The site on UPF0304 protein VV1_2093, from Vibrio vulnificus, posed a problem of mixed chemistry. Acidic, basic and nonpolar side chains lie close together on its helices and loops, so a binder reaching for one must also accommodate its neighbors.

Target sequence: MEMSNAQRLILSNQYKLMSQLDPENAEKYQRFQTIVERGYELQMRELNKDYGCITEALCKEIIDVMEMYHAMQESFRMLDADESTQVDQRRLQFLGFDIASEAQLVHYVRFLTESEGLYPQFDKGDHHFNSQMPMLEKYRRMLATWRKCPRQYHLCATELRQIFNA

Starting nanobody (VHH): EVQLLESGGGLVQPGGSLRLSCAASGFNFEGSKMSWVRQAPGKGPEWVSGILGYTDNTYYADSVQGRFTISRDNSKNTLYLQMNSLRAEDTAVYYCARVKWFTADPEVLEENIESRGQGTLVTVSS

Computed backbone of the complex, before any changes:
């Protein structure tokens, strides 16, 4: 993380104020003040370890992935009995992203579902949208396939299998 | 109170263009899923296009893909449908709707509509 000297001065003063206002945590704030004033680059990662930025384009892509899963679930509900047996319904659950390598995407999905109330029909599963394996590239291949379908909200069994096997 | 008011309908020749507008009020327009739904004379409602809240990702029925463009202006609380290369089968009353989610299933389409306007008639005829 790179900071200007003006930014470091501001943070130093803020940590000093925080140590006075919240003395129960004063040692933590004093440590952060030292890190910022002396520029200890290894320890500076702790100051913003929970900060992230995902681009507008990536935000839209995540929502598009979730919408694709809604469209797949909607399409599955409309399949007749013979077609339904050709699709593994478990593959239609949106698993989310890998908290270990895609943490910002997991947090975004949780924000969308919990804070914004979007996709309340999604089963958040045992892991709360932590897929426990990287998913972004898989979802991108799935999106490319779904976008080519002539009836994106009325997919047949073959199209569903093509999407989740992409 | 939720209000949706469609405008811009009219008579147009095949191959022509028309732009529909929908003035919205009484709800969080930017965050809402919005659709255009049409109903041709003597037929049931048909989903035409949708735009997601916040991100403005857009989706289209196969019958209009590549010819129609949904958009919105959140500063004016207005939804648009640009209709190009119009065909006789596009003749319908077009409704602006706030929806729970997008669906192609005509059996549940009306149940998913939270609010809609009175509609605007589009007639495509020589």
């Amino acid at each position: 993380m790179e900071m200007s000297n003006a930014q470091r001065l501001i943070l130093s003063n803020q940590y000093k104020l925080m140590s006075q206002l919240d003395p129960e945590n004063a040692e933590k704030y004093q440590r952060f003040q030292t890190i910022v004033e002396r520029g200890y680059e290894l320890q500076m990662r702790e100051l913003n370890k929970d900060y992230g930025c995902i681009t507008e384009a990536l935000c839209k892509e995540i929502i598009d992935v979730m919408e694709m899963y809604h469209a797949m679930q909607e399409s599955f509900r409309m399949l007749d009995a013979d077609e339904s047996t050709q699709v593994d319904q478990r593959r239609l659950q949106f698993l989310g992203f890998d908290i270990a390598s895609e943490a910002q995407l997991v947090h975004y999905v949780r924000f969308l579902t919990e804070s914004e109330g979007l996709y309340p029909q999604f089963d958040k599963g045992d892991h709360h949208f932590n897929s426990q394996m990287p998913m972004l590239e898989k979802y991108r291949r799935m999106l490319a396939t779904w976008r080519k379908c002539p009836r994106q909200y009325h997919l047949c069994a073959t199209e569903l299998r093509q999407i989740f096997n992409a | 109170e939720v209000q949706l008011l469609e405008s811009g309908g009219g008579l147009v020749q095949p191959g022509g263009s028309l732009r529909l507008s929908c003035a919205a009020s009484g709800f969080n327009f930017e965050g809402s899923k919005m659709s255009w739904v049409r109903q041709a004379p003597g037929k049931g409602p048909e989903w035409v296009s949708g735009i997601l809240g916040y991100t403005d990702n857009t989706y289209y029925a196969d019958s209009v893909q590549g010819r129609f463009t949904i958009s919105r202006d959140n500063s004016k609380n207005t939804l648009y449908l640009q209709m190009n290369s119009l065909r006789a089968e596009d003749t319908a009353v077009y409704y602006c709707a706030r929806v729970k989610w997008f669906t192609a299933d005509p059996e549940v389409l009306e149940e998913n509509i939270e609010s809609r306007g009175q509609g605007t008639l589009v007639t495509v005829s020589s």

All structures were computed, and every binding outcome is a prediction from a modeled interface, not a measurement. Numbering is sequential along each chain rather than by an antibody scheme. Mutations are always in the binder, and the parent sequence is the best design up to that point.

## Design 1

The binder was changed by L52Y/Y54I/T55M, and a large impairment of binding was predicted. In CDR2, L52 had rested against target E67, Y54 had grazed target E116, and T55 had contacted target K60 and I63, with a backbone hydrogen bond to K60. The mutant could not be placed reliably. Larger side chains at 52 and 55 may have crowded the helix.

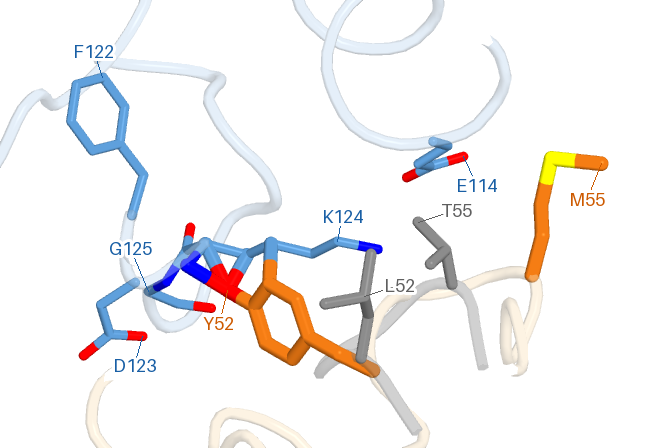
L52Y/T55M near target E114, F122, D123 and K124, with the old binder laid onto the new pose, old side chains in gray, new ones in orange and target residues in blue. Here and below, any dashes link polar atoms that lie close in one sampled model; the text follows the consensus of the predictions, so the two can differ.

## Design 2

For K33R/N57R/A104S, predicted affinity was flagged as down. Binder R33 gained a salt bridge to target E67 and a hydrogen bond to target Y119. Binder R57 paired with target D64 but sat near the positive target R147, while S104 gave up alanine's packing on target Y153. Repulsion and lost packing may have outweighed the new ion pairs.

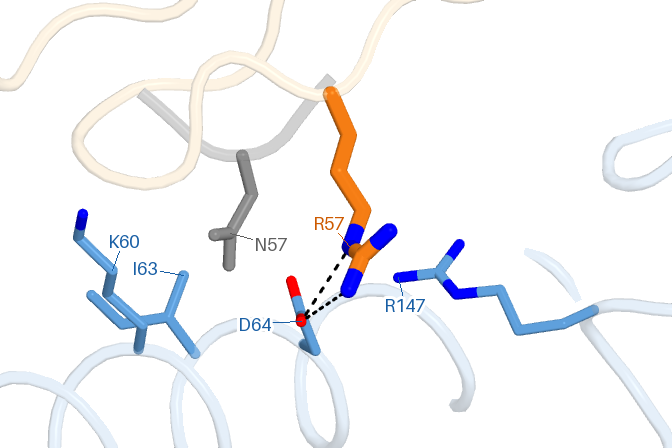
N57R with target K60, I63, D64 and R147.

## Design 3

The computed read on L52Y/Y59N/D105M was a probable large loss in affinity. Binder Y59 had hydrogen-bonded to target D64 and lain against E67, W146 and Y153, and binder D105 had formed a salt bridge with target R77. No dependable pose emerged. Removing the ring and the charge could explain this, as could L52Y, shared with design 1.

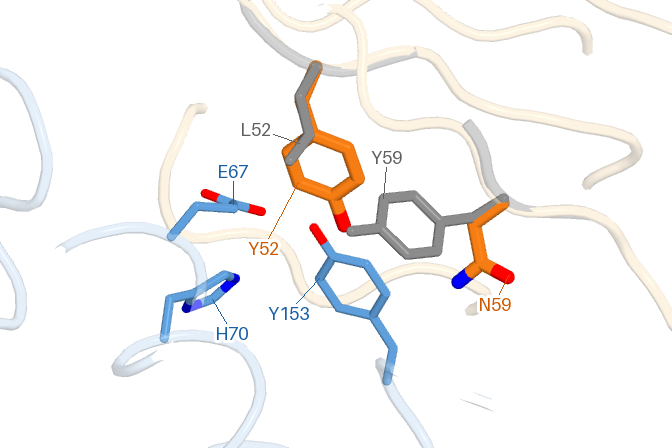
Y59N and L52Y near target E67, H70 and Y153, with the old binder laid onto the new pose.

## Design 4

For this binder, T103I was predicted to hinder binding severely. In CDR3, T103 had hydrogen-bonded to target E74, which an isoleucine side chain cannot do. The mutant's placement was uncertain, suggesting that the starting sequence relied on that hydroxyl.

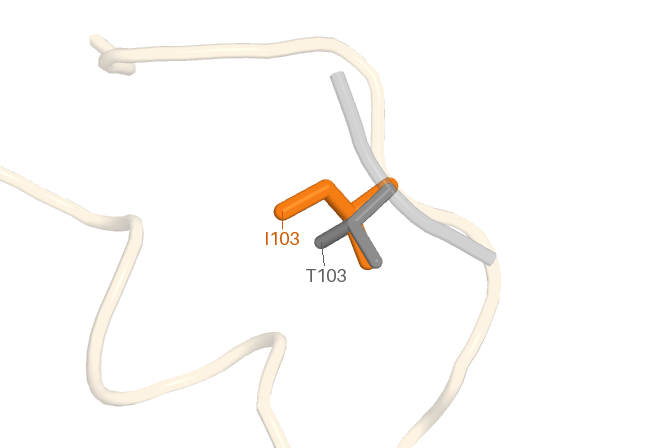
T103I, with the old binder laid onto the new pose and no target residue close enough to draw.

## Design 5

The binder received L52T/W101I/V108R, and what followed was a predicted enhancement of binding. The smaller T52 and I101 kept their contacts with target E67 and H70, respectively, and I101 also reached target Q121. Where valine had only brushed target R77, R108 lay against it, despite their like charges, and formed a salt bridge with target E74. That pairing may have helped, though no mutation was isolated. All three entered the parent sequence.

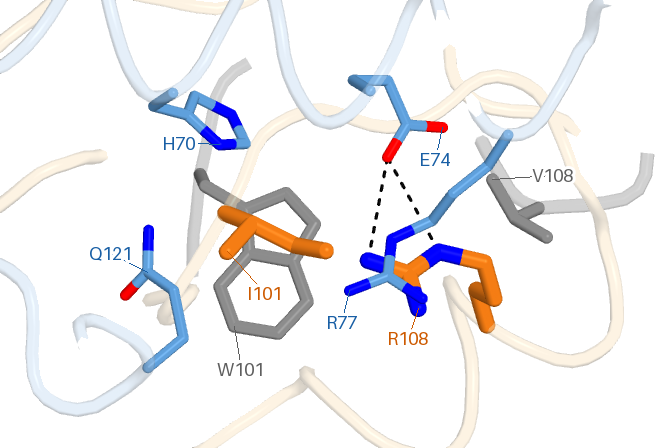
W101I/V108R with target H70, E74, R77 and Q121.

## Design 6

With T103I on the new parent sequence, predicted affinity was flagged as sharply up. Binder I103 packed against target E74 in place of the hydrogen bond. Binder I101 added contacts with target E74 and Y153, although binder F102 lost its backbone hydrogen bond to target H70.

The contrast with design 4 showed that this mutation depended on its background. Perhaps R108, by offering target E74 another partner, had made the hydroxyl dispensable. T103I was carried forward.

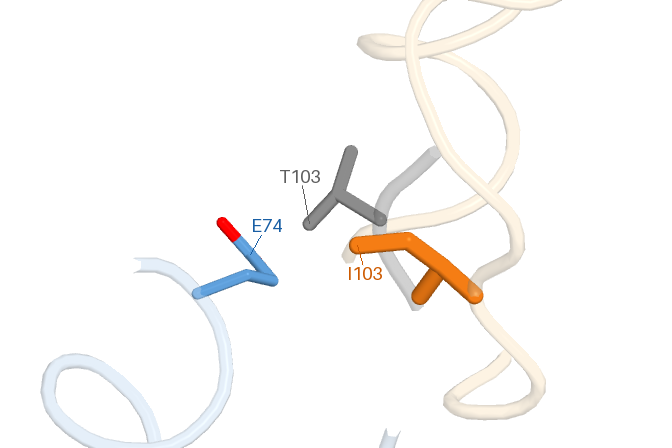
T103I with target E74.

## Design 7

S32Y/K33R/N57R read as a probable large loss in modeled affinity. Binder Y32 scarcely reached target E116, and R33 kept lysine's salt bridge to target E67 without its packing. Binder R57 replaced a hydrogen bond to target D64 with a salt bridge, again beside target R147. Together with design 2, this suggested that neutral asparagine better suited a spot between opposite charges.

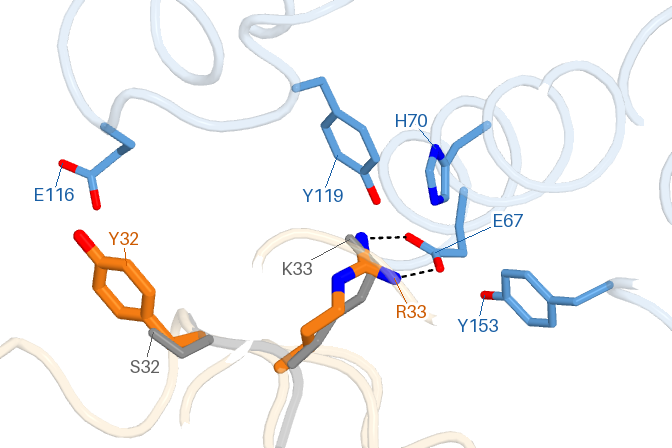
K33R and S32Y with target E67, H70, E116, Y119 and Y153.

## Design 8

I103Y was predicted to hinder binding slightly. The tyrosine lay against target R151 instead of E74, and binder framework residue D62 lost its salt bridge to R151. The larger ring's new contact apparently fell just short of repaying those losses.

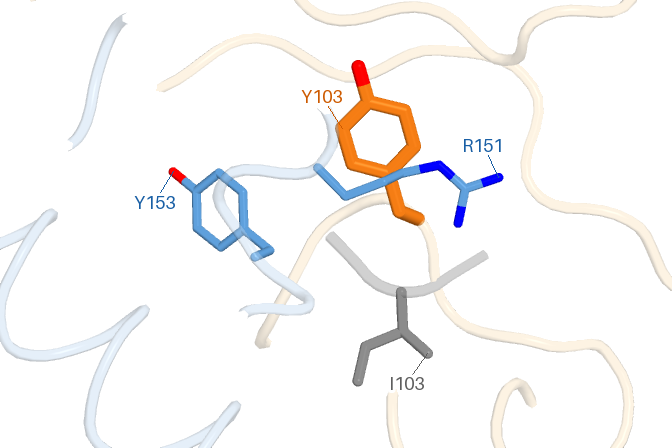
I103Y near target R151 and Y153, with the old binder laid onto the new pose.

## Design 9

The binder was changed by S32Y/K33R/K100R, and a slight enhancement of binding was predicted. Binder R33 retained the salt bridge to target E67 and added packing and a hydrogen bond with target H70. Where lysine had hardly met the target, R100 made a backbone hydrogen bond to target H70 and a salt bridge to E74, albeit near R77. Binder Y32 made no lasting contact.

Arginine's broad guanidinium group can engage several partners, which may have suited this helix. Meanwhile, binder I103 moved from target E74 to M78 and H154. All three mutations joined the parent sequence.

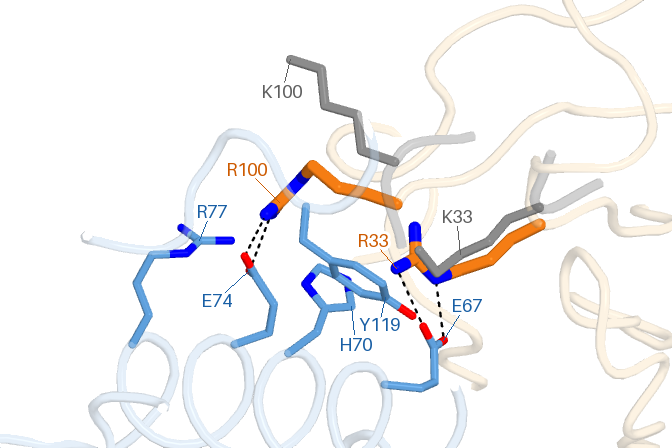
K33R/K100R with target E67, H70, E74, R77 and Y119.

## Design 10

For T55R, predicted affinity was flagged as sharply down. Binder T55 had nestled against target K60 and I63, and the mutant gave no trustworthy pose. A long cation beside that lysine probably fitted poorly in both size and charge.

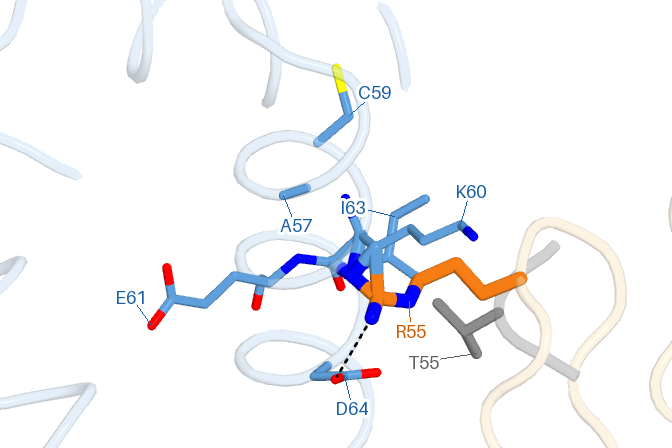
T55R with target K60, E61, I63 and D64.

## Design 11

The computed read on R33Q/Y59F/E111Y was a probable steep drop in affinity. Binder Q33 kept only a hydrogen bond to target E67, losing the salt bridge and the contacts with target H70. Binder F59 still packed against target Q152 and Y153 but lacked the hydroxyl that had bonded to Q152. Position 111 was peripheral before and after, so the polar losses at 33 and 59 seemed the likelier causes.

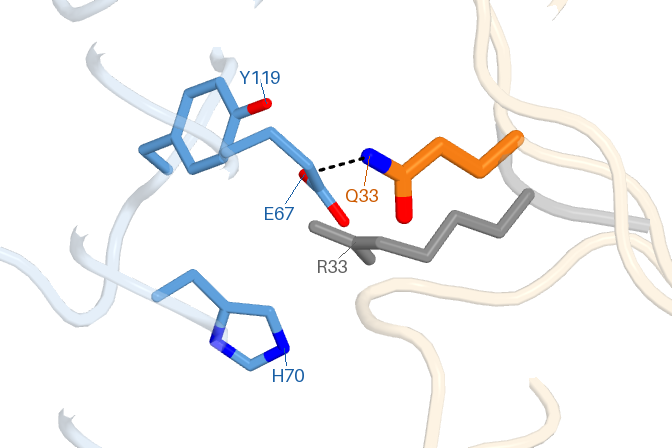
R33Q with target E67, H70 and Y119.

## Design 12

For this binder, R100K/R108G/L109D was expected to hinder binding greatly. Binder K100 lost arginine's bonds to target H70 and E74, G108 lost the contact with target M78, and position 109 stayed off the target. The pose shifted, and binder R33 left target H70. Glycine's flexibility or the new acid may have unsettled CDR3.

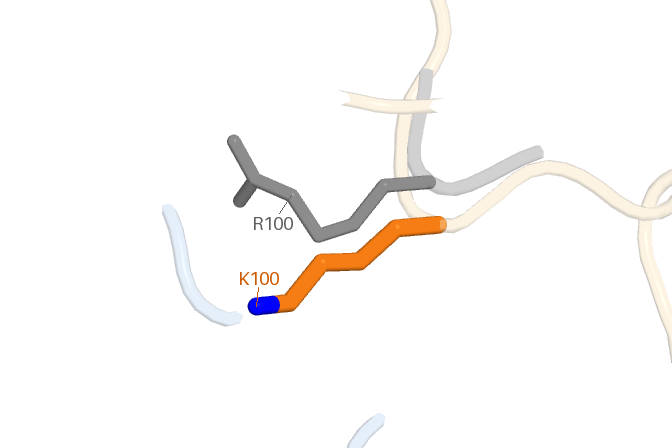
R100K, with the old binder laid onto the new pose and no target residue close enough to draw.

## Design 13

The binder received R33E/I101Y/R108D, and a large predicted impairment followed. Binder E33 put a negative charge beside target E67, formerly a salt-bridge partner. Binder Y101 kept target H70 but traded E74 and Y153 for P120 and Q121. Binder D108 left target M78 to pair with R77, and the pose moved. Repulsion at position 33 was a plausible contributor.

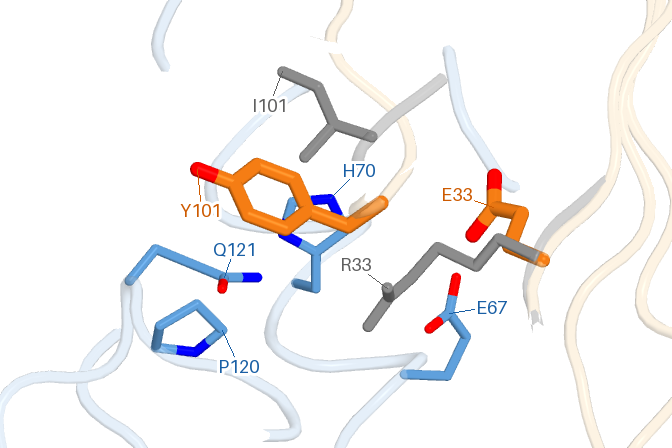
I101Y and R33E near target E67, H70, P120 and Q121, with the old binder laid onto the new pose.

## Design 14

With Y32S/D56G/F102I, predicted affinity was flagged as far down. Binder positions 32 and 56 had no stable target contact before or after, and I102 touched target Y153 as phenylalanine had. These contacts did not explain the drop, although elsewhere binder Y59 lost its hold on target Q152.

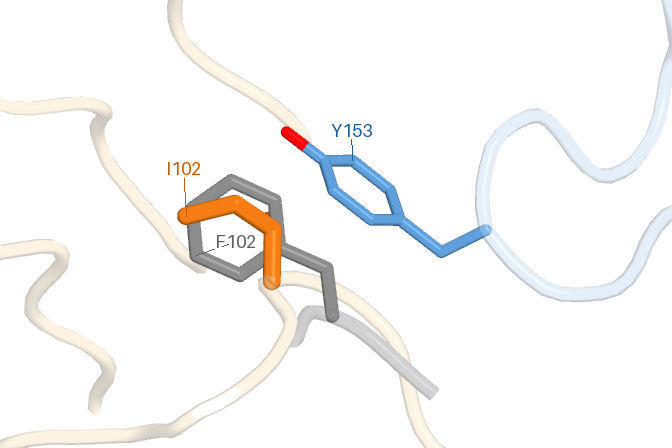
F102I with target Y153.

## Design 15

R33K/R100K/R108V read as a probable loss in modeled affinity. The lysines preserved the salt bridges to target E67 and E74, but K33 no longer engaged target H70, and V108 only skimmed target M78. The arginines at 33 and 108 may therefore have offered useful reach and contact surface.

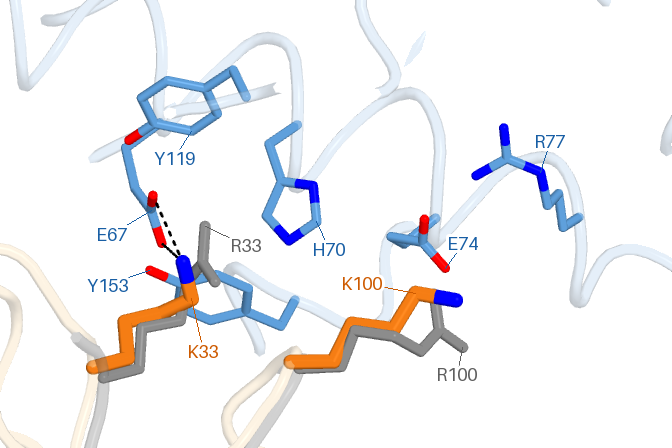
R33K/R100K with target E67, H70, E74 and R77.

## The resulting binder

The best design overall was design 9, carrying S32Y/K33R/L52T/K100R/W101I/T103I/V108R. It was predicted to bind far better than the starting nanobody, with a confidently modeled interface.

Final sequence: EVQLLESGGGLVQPGGSLRLSCAASGFNFEGYRMSWVRQAPGKGPEWVSGITGYTDNTYYADSVQGRFTISRDNSKNTLYLQMNSLRAEDTAVYYCARVRIFIADPERLEENIESRGQGTLVTVSS

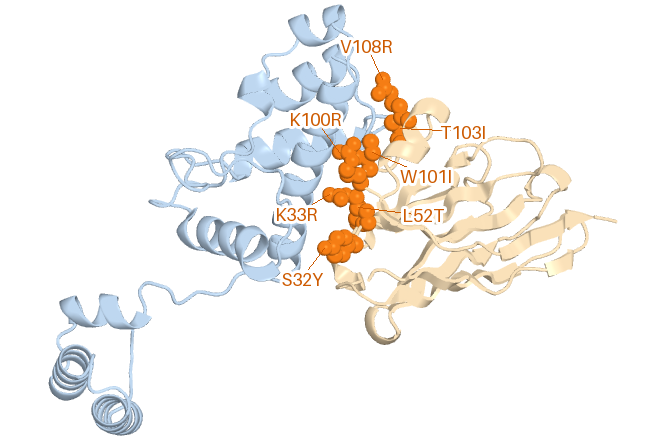
The whole final complex, with the target in pale blue, the binder in pale orange and side chains that differ from the start as orange spheres.

## What the predictions favor

The predictions favor positive side chains facing target E67 and E74: arginine at binder position 33, where it also reached target H70, and a basic residue at 100. Nearby they favor nonpolar packing, with binder I101 and F102 on target Y153, and binder I103 and the long R108 side chain on target M78. Isoleucine at 103 helped only once L52T/W101I/V108R was present.

In CDR2, they favor a small T55 against target K60 and I63, a neutral N57 at target D64, and tyrosines at 54 and 59 that hydrogen-bond to target E116 and Q152. Binder D62 adds an acid opposite target R151.

Most of these preferences were inferred from grouped mutations. Within that limit, the predictions argue against bulky residues at binder positions 52 and 55, arginine at 57 beside target R147, loss or reversal of the charge at 33, and a short side chain at 108.